Biochemist: What is the target, and where does the binder sit?

Structural biologist: It is a SpoVT-AbrB domain-containing protein from Bacillaceae, possibly just one domain of it. The binder, a nanobody, covers a site made of strands, their neighbouring loops and some helical surface. Every structure and effect here is a prediction, with no binding measurements behind it.

Biochemist: The target sequence is: MYTKNYSVPVELNKAIDMIIECTVSTRFTVRIPKLIREILSISPGDLVNVGFSNNQEALLISKAIHDTIDNKIIVSKSNIITIPVELRRYLNIKRGDQFKIYNINNRIMVLMKKK

The starting nanobody, our first baseline, is: EVQLLESGGGLVQAGDSLRLSCAASGRTSSTAAMGWFRQAPGKEREFVAAISLIFGSTYYADSVKGRFTISRDNAKNTVYLQMNSLKPEDTAIYYCAATQISIPGVLYEAEFYNYWGQGTQVTVSS

Co-folded model of the target and the binder:
């Protein structure tokens, strides 16, 4: 009986549907829903990292936990973040776009653009 | 599915330079970032460097900043790790890894990489 002993791949595709939507404002901002803020422990004044997923064409947000300066965004006192211009353009995000929200490992908020 | 093939490891003396290569093949169009991790005997696998394949942003562990440089080929699908001023503490198996997710804070963590190479040994003698 042969068995393969690989390092098990990280299960990055196990996103949990939060059954929540959000909308891109006219200033290319999004409000982080309360449930997401609680799960990710995000408060006004915190830094978040904003990134993307090529496979899902999704915008990604996580609390900043490393000392890096790239793509760190301050959460406003109204729990709003601004989408970086390069990501907005790359993902073709337009004002008024709606996103479905998913959660990966209680670490990453995933915004998948509604079609 | 992405396959990763590392090359360029070997035995060198302290102070020498070495360049590792990682060629990616398969469904590479969904890959957002690639990185290097290393594992020394008796230690846990640790982050070395990562690069965004879309924007070119680079990220380094503090222990290698200023000595190692991660870069990518214009033809895409290949990343390099230039290792200068090597120290015996750099001795490890170096693994190439790839992910569909590019968030700066996550690229430091092995659990967010989907694909891994088999590793190439780098040994730095004093």
């Amino acid at each position: 009986m042969y068995t393969k002993n690989y390092s098990v791949p990280v299960e990055l595709n196990k996103a949990i549907d939060m059954i929540i939507e959000c909308t891109v404002s006219t200033r290319f901002t999004v409000r982080i829903p309360k449930l997401i803020r609680e799960i990710l422990s995000i408060s006004p004044g915190d830094l978040v990292n904003v990134g993307f997923s090529n496979n899902q064409e999704a915008l990604l947000i996580s609390k900043a936990i490393h000392d890096t300066i790239d793509n760190k965004i301050i959460v406003s006192k109204s729990n709003i973040i601004t989408i970086p211009v390069e990501l907005r353009r790359y993902l073709n995000i337009k004002r008024g776009d709606q996103f479905k929200i998913y959660n990966i490992n209680n670490r990453i908020m995933v915004l998948m653009k509604k079609k | 599915e992405v396959q990763l093939l590392e090359s360029g490891g070997g035995l060198v003396q302290a102070g020498d330079s070495l360049r590792l290569s990682c060629a990616a093949s398969g469904r590479t169009s969904s890959t957002a970032a690639m990185g290097w991790f290393r594992q020394a005997p008796g230690k846990e696998r640790e982050f070395v460097a990562a690069i965004s394949l879309i924007f070119g942003s680079t990220y380094y562990a503090d222990s290698v900043k200023g000595r190692f440089t991660i870069s990518r080929d214009n033809a895409k699908n290949t990343v390099y790790l230039q290792m200068n001023s090597l120290k015996p503490e750099d001795t490890a198996i170096y693994y190439c890894a790839a992910t569909q997710i590019s968030i700066p804070g996550v690229l430091y963590e092995a659990e967010f990489y989907n694909y891994w190479g088999q590793g190439t040994q780098v040994t730095v003698s004093s």

Numbering runs sequentially along each chain, not by an antibody scheme. What does F112N do?

Structural biologist: The binder's Phe112, in CDR3, rests against target Arg107 and Ile108. Replacing it is predicted to be harmful. The mutant cannot be placed on the target with confidence, so its contacts are unknown. A small polar amide probably cannot cover Ile108 and the arginine's aliphatic stem as the ring does.

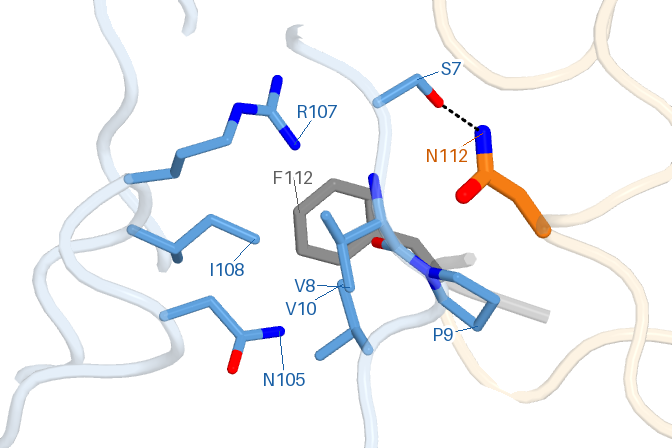
F112N near target Arg107 and Ile108, with the old side chain gray, the new one orange and target residues blue. Each close-up shows one of several predicted models, with close polar atoms joined by dashes; the text goes by what most predictions agree on, which may be fewer bonds.

Biochemist: And I103F, also in CDR3?

Structural biologist: Ile103 lies against target Asn49, Gly51 and Leu60, all on strands. This substitution is predicted to be harmful too. No reliable binding mode emerges. Phenylalanine is still hydrophobic, so I suspect its broad, rigid ring fits this spot poorly.

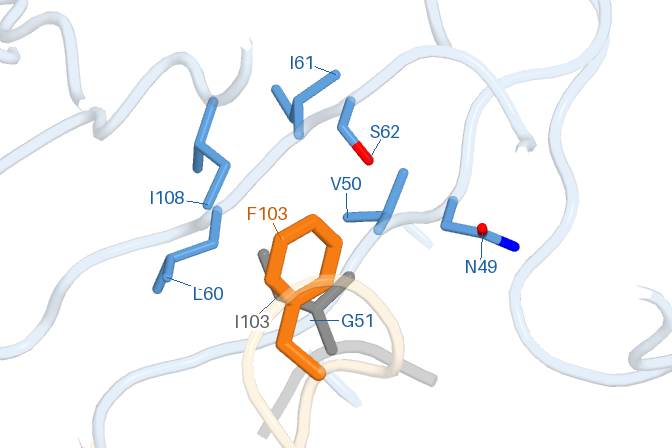
I103F beside target Asn49, Gly51 and Leu60.

Biochemist: What about I54F together with S102K?

Structural biologist: Ile54, in CDR2, contacts target Phe52 and Tyr90. Ser102, in CDR3, also touches Phe52, and their backbones share a hydrogen bond. The pair is predicted to be harmful, and the mutant's position is uncertain. Larger side chains might crowd Phe52, but this mutant cannot tell us which substitution is responsible.

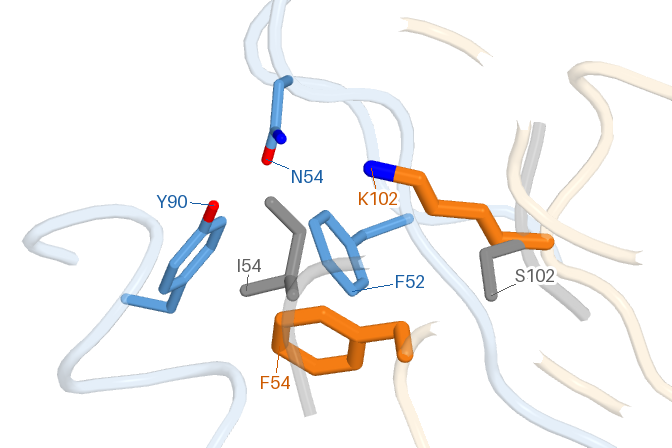
I54F and S102K with target Phe52, Asn54 and Tyr90.

Biochemist: How does A32N fare?

Structural biologist: The binder's Ala32, in CDR1, sits against target Phe52 and Asn54. Asparagine there is predicted to be harmful. The complex is too uncertain to read, though a space suited to a methyl group may not accept anything larger and more polar.

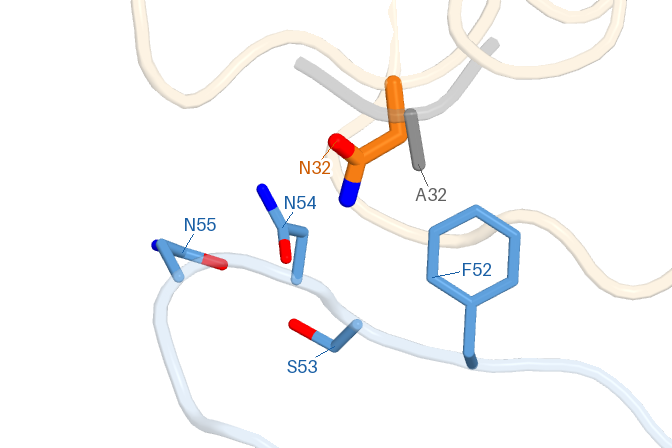
A32N next to target Phe52 and Asn54.

Biochemist: Suppose we combine A32T with I101Y.

Structural biologist: Ala32 has those same partners, while Ile101, in CDR3, leans on target Leu60. The prediction is that the combination is harmful, again without a dependable placement. Threonine would fit the idea that position 32 is cramped, but the bulky tyrosine could equally be responsible.

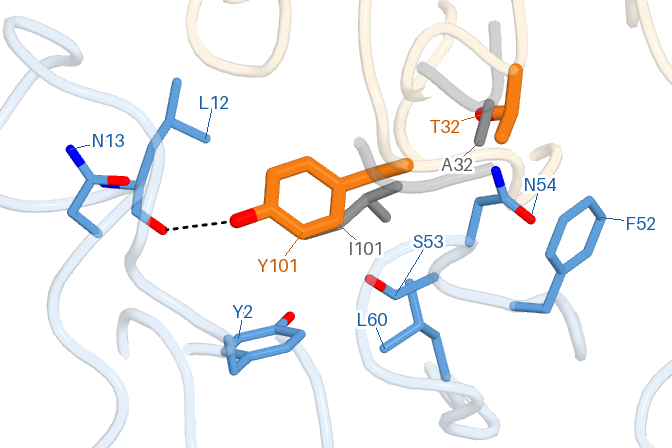
I101Y and A32T among target Phe52, Ser53, Asn54 and Leu60.

Biochemist: What happens with S29Y?

Structural biologist: Ser29, in CDR1, only grazes target Asn54. Tyrosine is predicted to be harmless, performing about as well as the baseline, which stays unchanged. It too just brushes Asn54. Elsewhere, binder Glu109 gains a hydrogen bond to target His66, while binder Gln100 loses its backbone bond to Asn54 and Pro104 its contact with target Asn71. Position 29 seems too peripheral for a ring to add much.

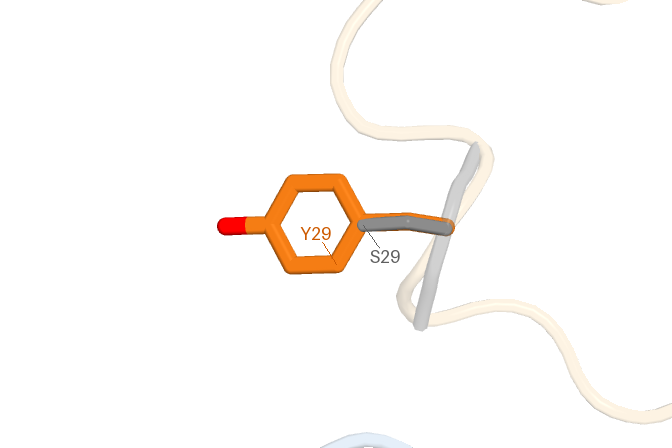
S29Y, with no target residue close enough to be drawn.

Biochemist: And I103L?

Structural biologist: This again replaces the isoleucine lying against target Asn49, Gly51 and Leu60. Leucine is predicted to be helpful, and this mutant becomes the baseline. It keeps Asn49 and Leu60, gives up Gly51, and reaches target Val50 and Ile108. Leucine branches one carbon farther from the backbone, which probably lets the same volume settle better among these hydrophobic residues, without the bulk of phenylalanine.

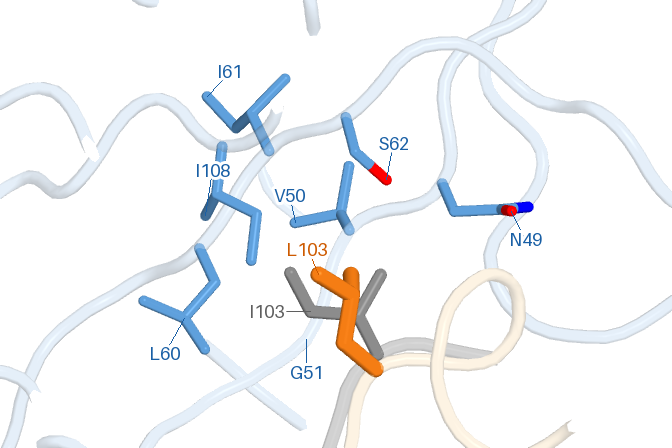
I103L amid target Asn49, Val50, Gly51, Leu60 and Ile108.

Biochemist: What does L103S do from there?

Structural biologist: It removes the leucine touching target Asn49, Val50, Leu60 and Ile108, and is predicted to be very harmful. There is no trustworthy arrangement of the complex. A short, polar serine presumably leaves that greasy patch unfilled. All four residues seen here point to a preference for a medium-sized aliphatic side chain.

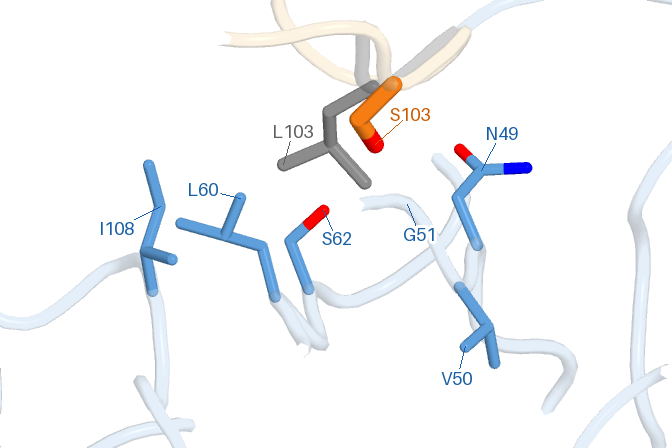
L103S facing target Asn49, Val50, Leu60 and Ile108.

Biochemist: How about its neighbour, with P104Y?

Structural biologist: In the baseline, Pro104 contacts target Asn49. Tyrosine is predicted to be severely harmful, leaving the binding mode unresolved. Proline restricts the backbone and may hold CDR3 in the shape that presents Leu103. The large ring might also simply lack room.

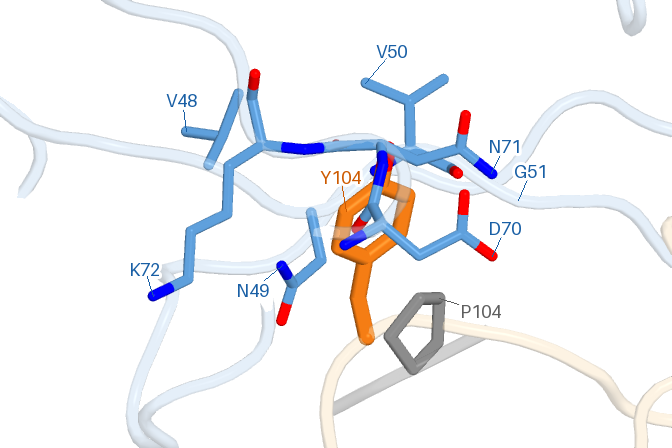
P104Y, laid onto the earlier design's pose, near target Asn49, Val50 and Asn71.

Biochemist: What about Q100N with A110R?

Structural biologist: Both are in CDR3. Gln100 makes a backbone-to-backbone hydrogen bond with target Asn54, and both touches and hydrogen bonds to target Asn55. Ala110 has no consistent target contact. Together the substitutions are predicted to be helpful, so both enter the baseline.

Asn100 retains the backbone bond and still touches Asn55, but loses the hydrogen bond to it. Arg110 finds no steady partner. Binder Ile101 gains contact with target Ser53, and Ser30 takes over from Ser29 in making a backbone hydrogen bond to target Asn54. The shorter amide may let the loop settle closer, but the contacts do not clearly explain the gain, and neither substitution can be credited alone.

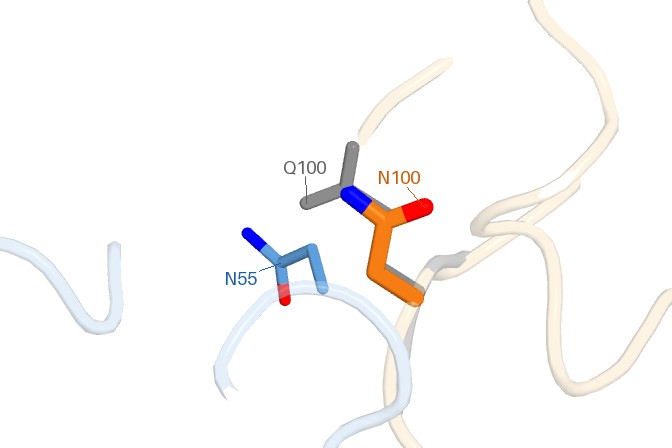
Q100N beside target Asn55.

Biochemist: And T31I with Y108I?

Structural biologist: In this baseline Thr31, in CDR1, makes only glancing contact with target Asn54, and Tyr108, in CDR3, rests on target Thr68. This double mutant is predicted to be harmful, so it is set aside.

Ile31 and binder Ser29 each gain a backbone hydrogen bond to Asn54, but Ile108 of the binder has no lasting contact. Binder Ala32 loses its contact with Asn54, Tyr59 its contact with target Asp70, and Gly105 its backbone bond to target His66. Losing the tyrosine's reach may loosen that edge of the interface, although the two effects cannot be separated.

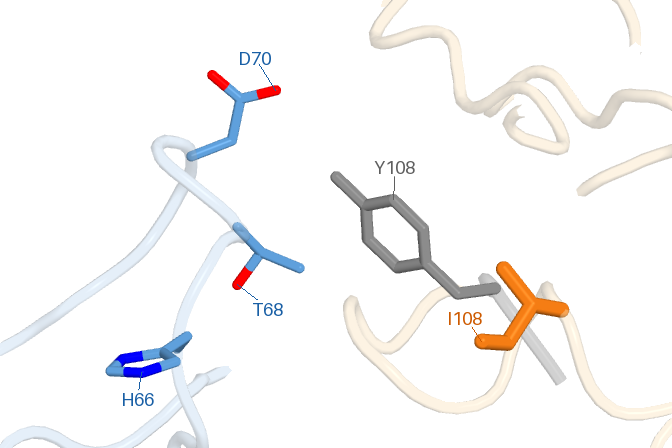
Y108I near target His66, Thr68 and Asp70.

Biochemist: What does S52D do?

Structural biologist: The binder's Ser52, in CDR2, has no regular contact with the target. Aspartate is predicted to be helpful and is carried forward. It touches target Phe52, while backbone hydrogen bonds from binder Ser30 to target Asn54 and from Gly105 to target His66 disappear. A carboxylate is an unusual partner for a phenyl ring, and no salt bridge to the target appears. It may fill a small gap or steady CDR2, but that is conjecture.

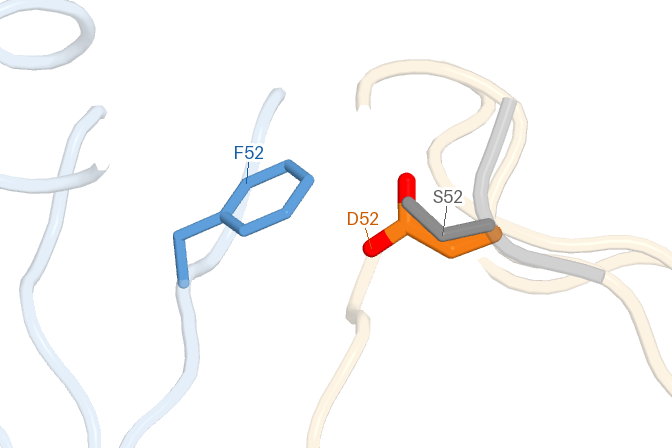
S52D next to target Phe52.

Biochemist: And N114T?

Structural biologist: Asn114, in CDR3, hydrogen bonds to the backbone of target Val8 and Val10, and lies against Pro9 and Val10. The substitution is predicted to be harmless, with no clear gain or loss, and the baseline keeps asparagine. Threonine merely skims Pro9. The lost bonds apparently count for little, perhaps because water can replace them along this loop.

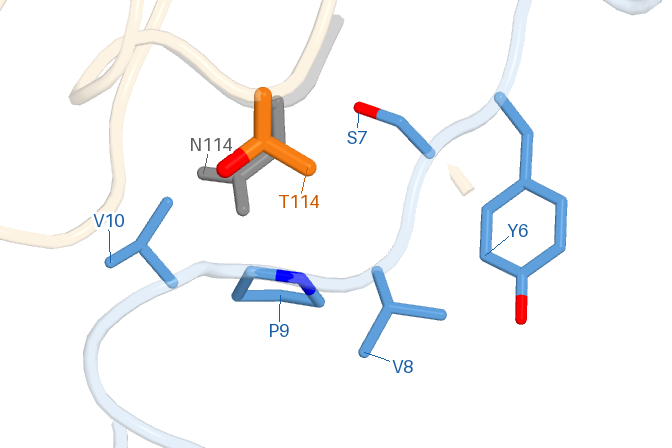
N114T alongside target Val8, Pro9 and Val10.

Biochemist: What about S102P?

Structural biologist: Ser102 still touches target Phe52 and shares a backbone hydrogen bond with it. Proline is predicted to be highly harmful, and no convincing complex forms in the model. It has no backbone NH to donate and restricts the chain's angles, so it probably disrupts the pairing with the target strand.

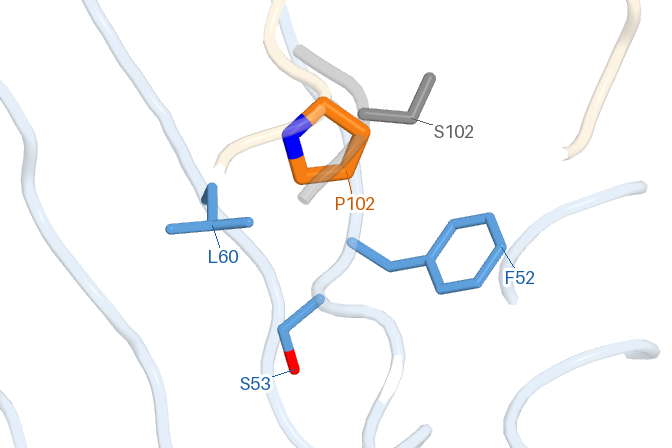
S102P by target Phe52, Ser53 and Leu60.

Biochemist: And S102K on its own?

Structural biologist: It replaces that same serine paired with Phe52. Lysine is predicted to be harmful, though less so than proline, and serine stays. Lys102 preserves both Phe52 interactions and adds a salt bridge to target Asp70. Binder Ser57 gains a hydrogen bond to Asp70, Tyr59 a contact with target Thr68, and Ser29 a backbone bond to target Asn54, while Ala32 loses contact with Asn54.

The added contacts do not explain the decline. Accommodating a long charged chain may cost more than the salt bridge returns. Lysine may therefore have contributed to the earlier result with I54F, although the baseline was different then.

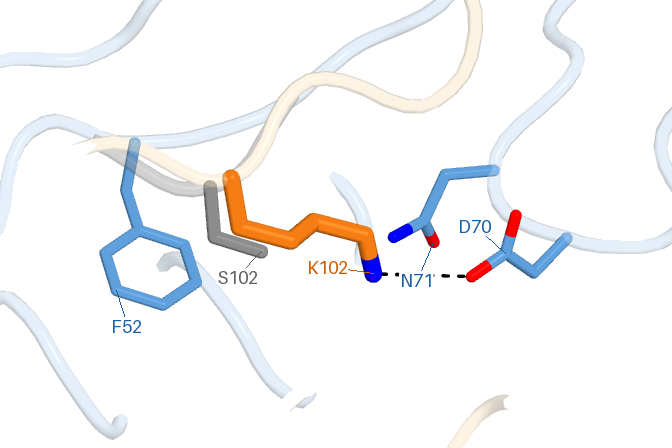
S102K with target Phe52, Asp70 and Asn71.

Biochemist: Which design is best overall?

Structural biologist: The one carrying S52D, Q100N, I103L and A110R. It is predicted to be far better than the start, with a confidently modelled interface.

Its sequence is: EVQLLESGGGLVQAGDSLRLSCAASGRTSSTAAMGWFRQAPGKEREFVAAIDLIFGSTYYADSVKGRFTISRDNAKNTVYLQMNSLKPEDTAIYYCAATNISLPGVLYEREFYNYWGQGTQVTVSS

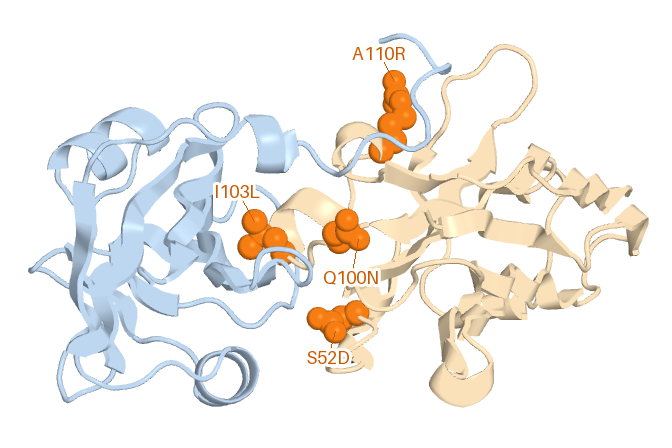
The whole final complex, with the target pale blue, the binder pale orange and the side chains that differ from the start as orange spheres.

Biochemist: So what does this target want from a binder?

Structural biologist: The predictions favor a CDR3 that runs along the target strand, with backbone hydrogen bonds from binder Asn100 to target Asn54 and from Ser102 to Phe52. Position 102 does best small and able to pair its backbone. Position 103 prefers leucine against target Val50, Leu60 and Ile108, followed by proline at 104. Phenylalanine at 112 covers target Val10 and Ile108.

Around target Phe52, they favor a small Ala32 and aspartate at binder position 52. Binder Ile54 and Phe55 also meet Phe52 and Tyr90, and Glu109 forms a salt bridge with target Arg107, though none of those three was changed alone. Asn100 and Arg110 are supported only as a pair, while positions 29 and 114 each tolerate the substitution tried.

The predictions argue against phenylalanine or serine at 103, proline or lysine at 102, tyrosine at 104, and asparagine at 32 or 112. They favor a close fit at the centre of the site over simply adding polar contacts.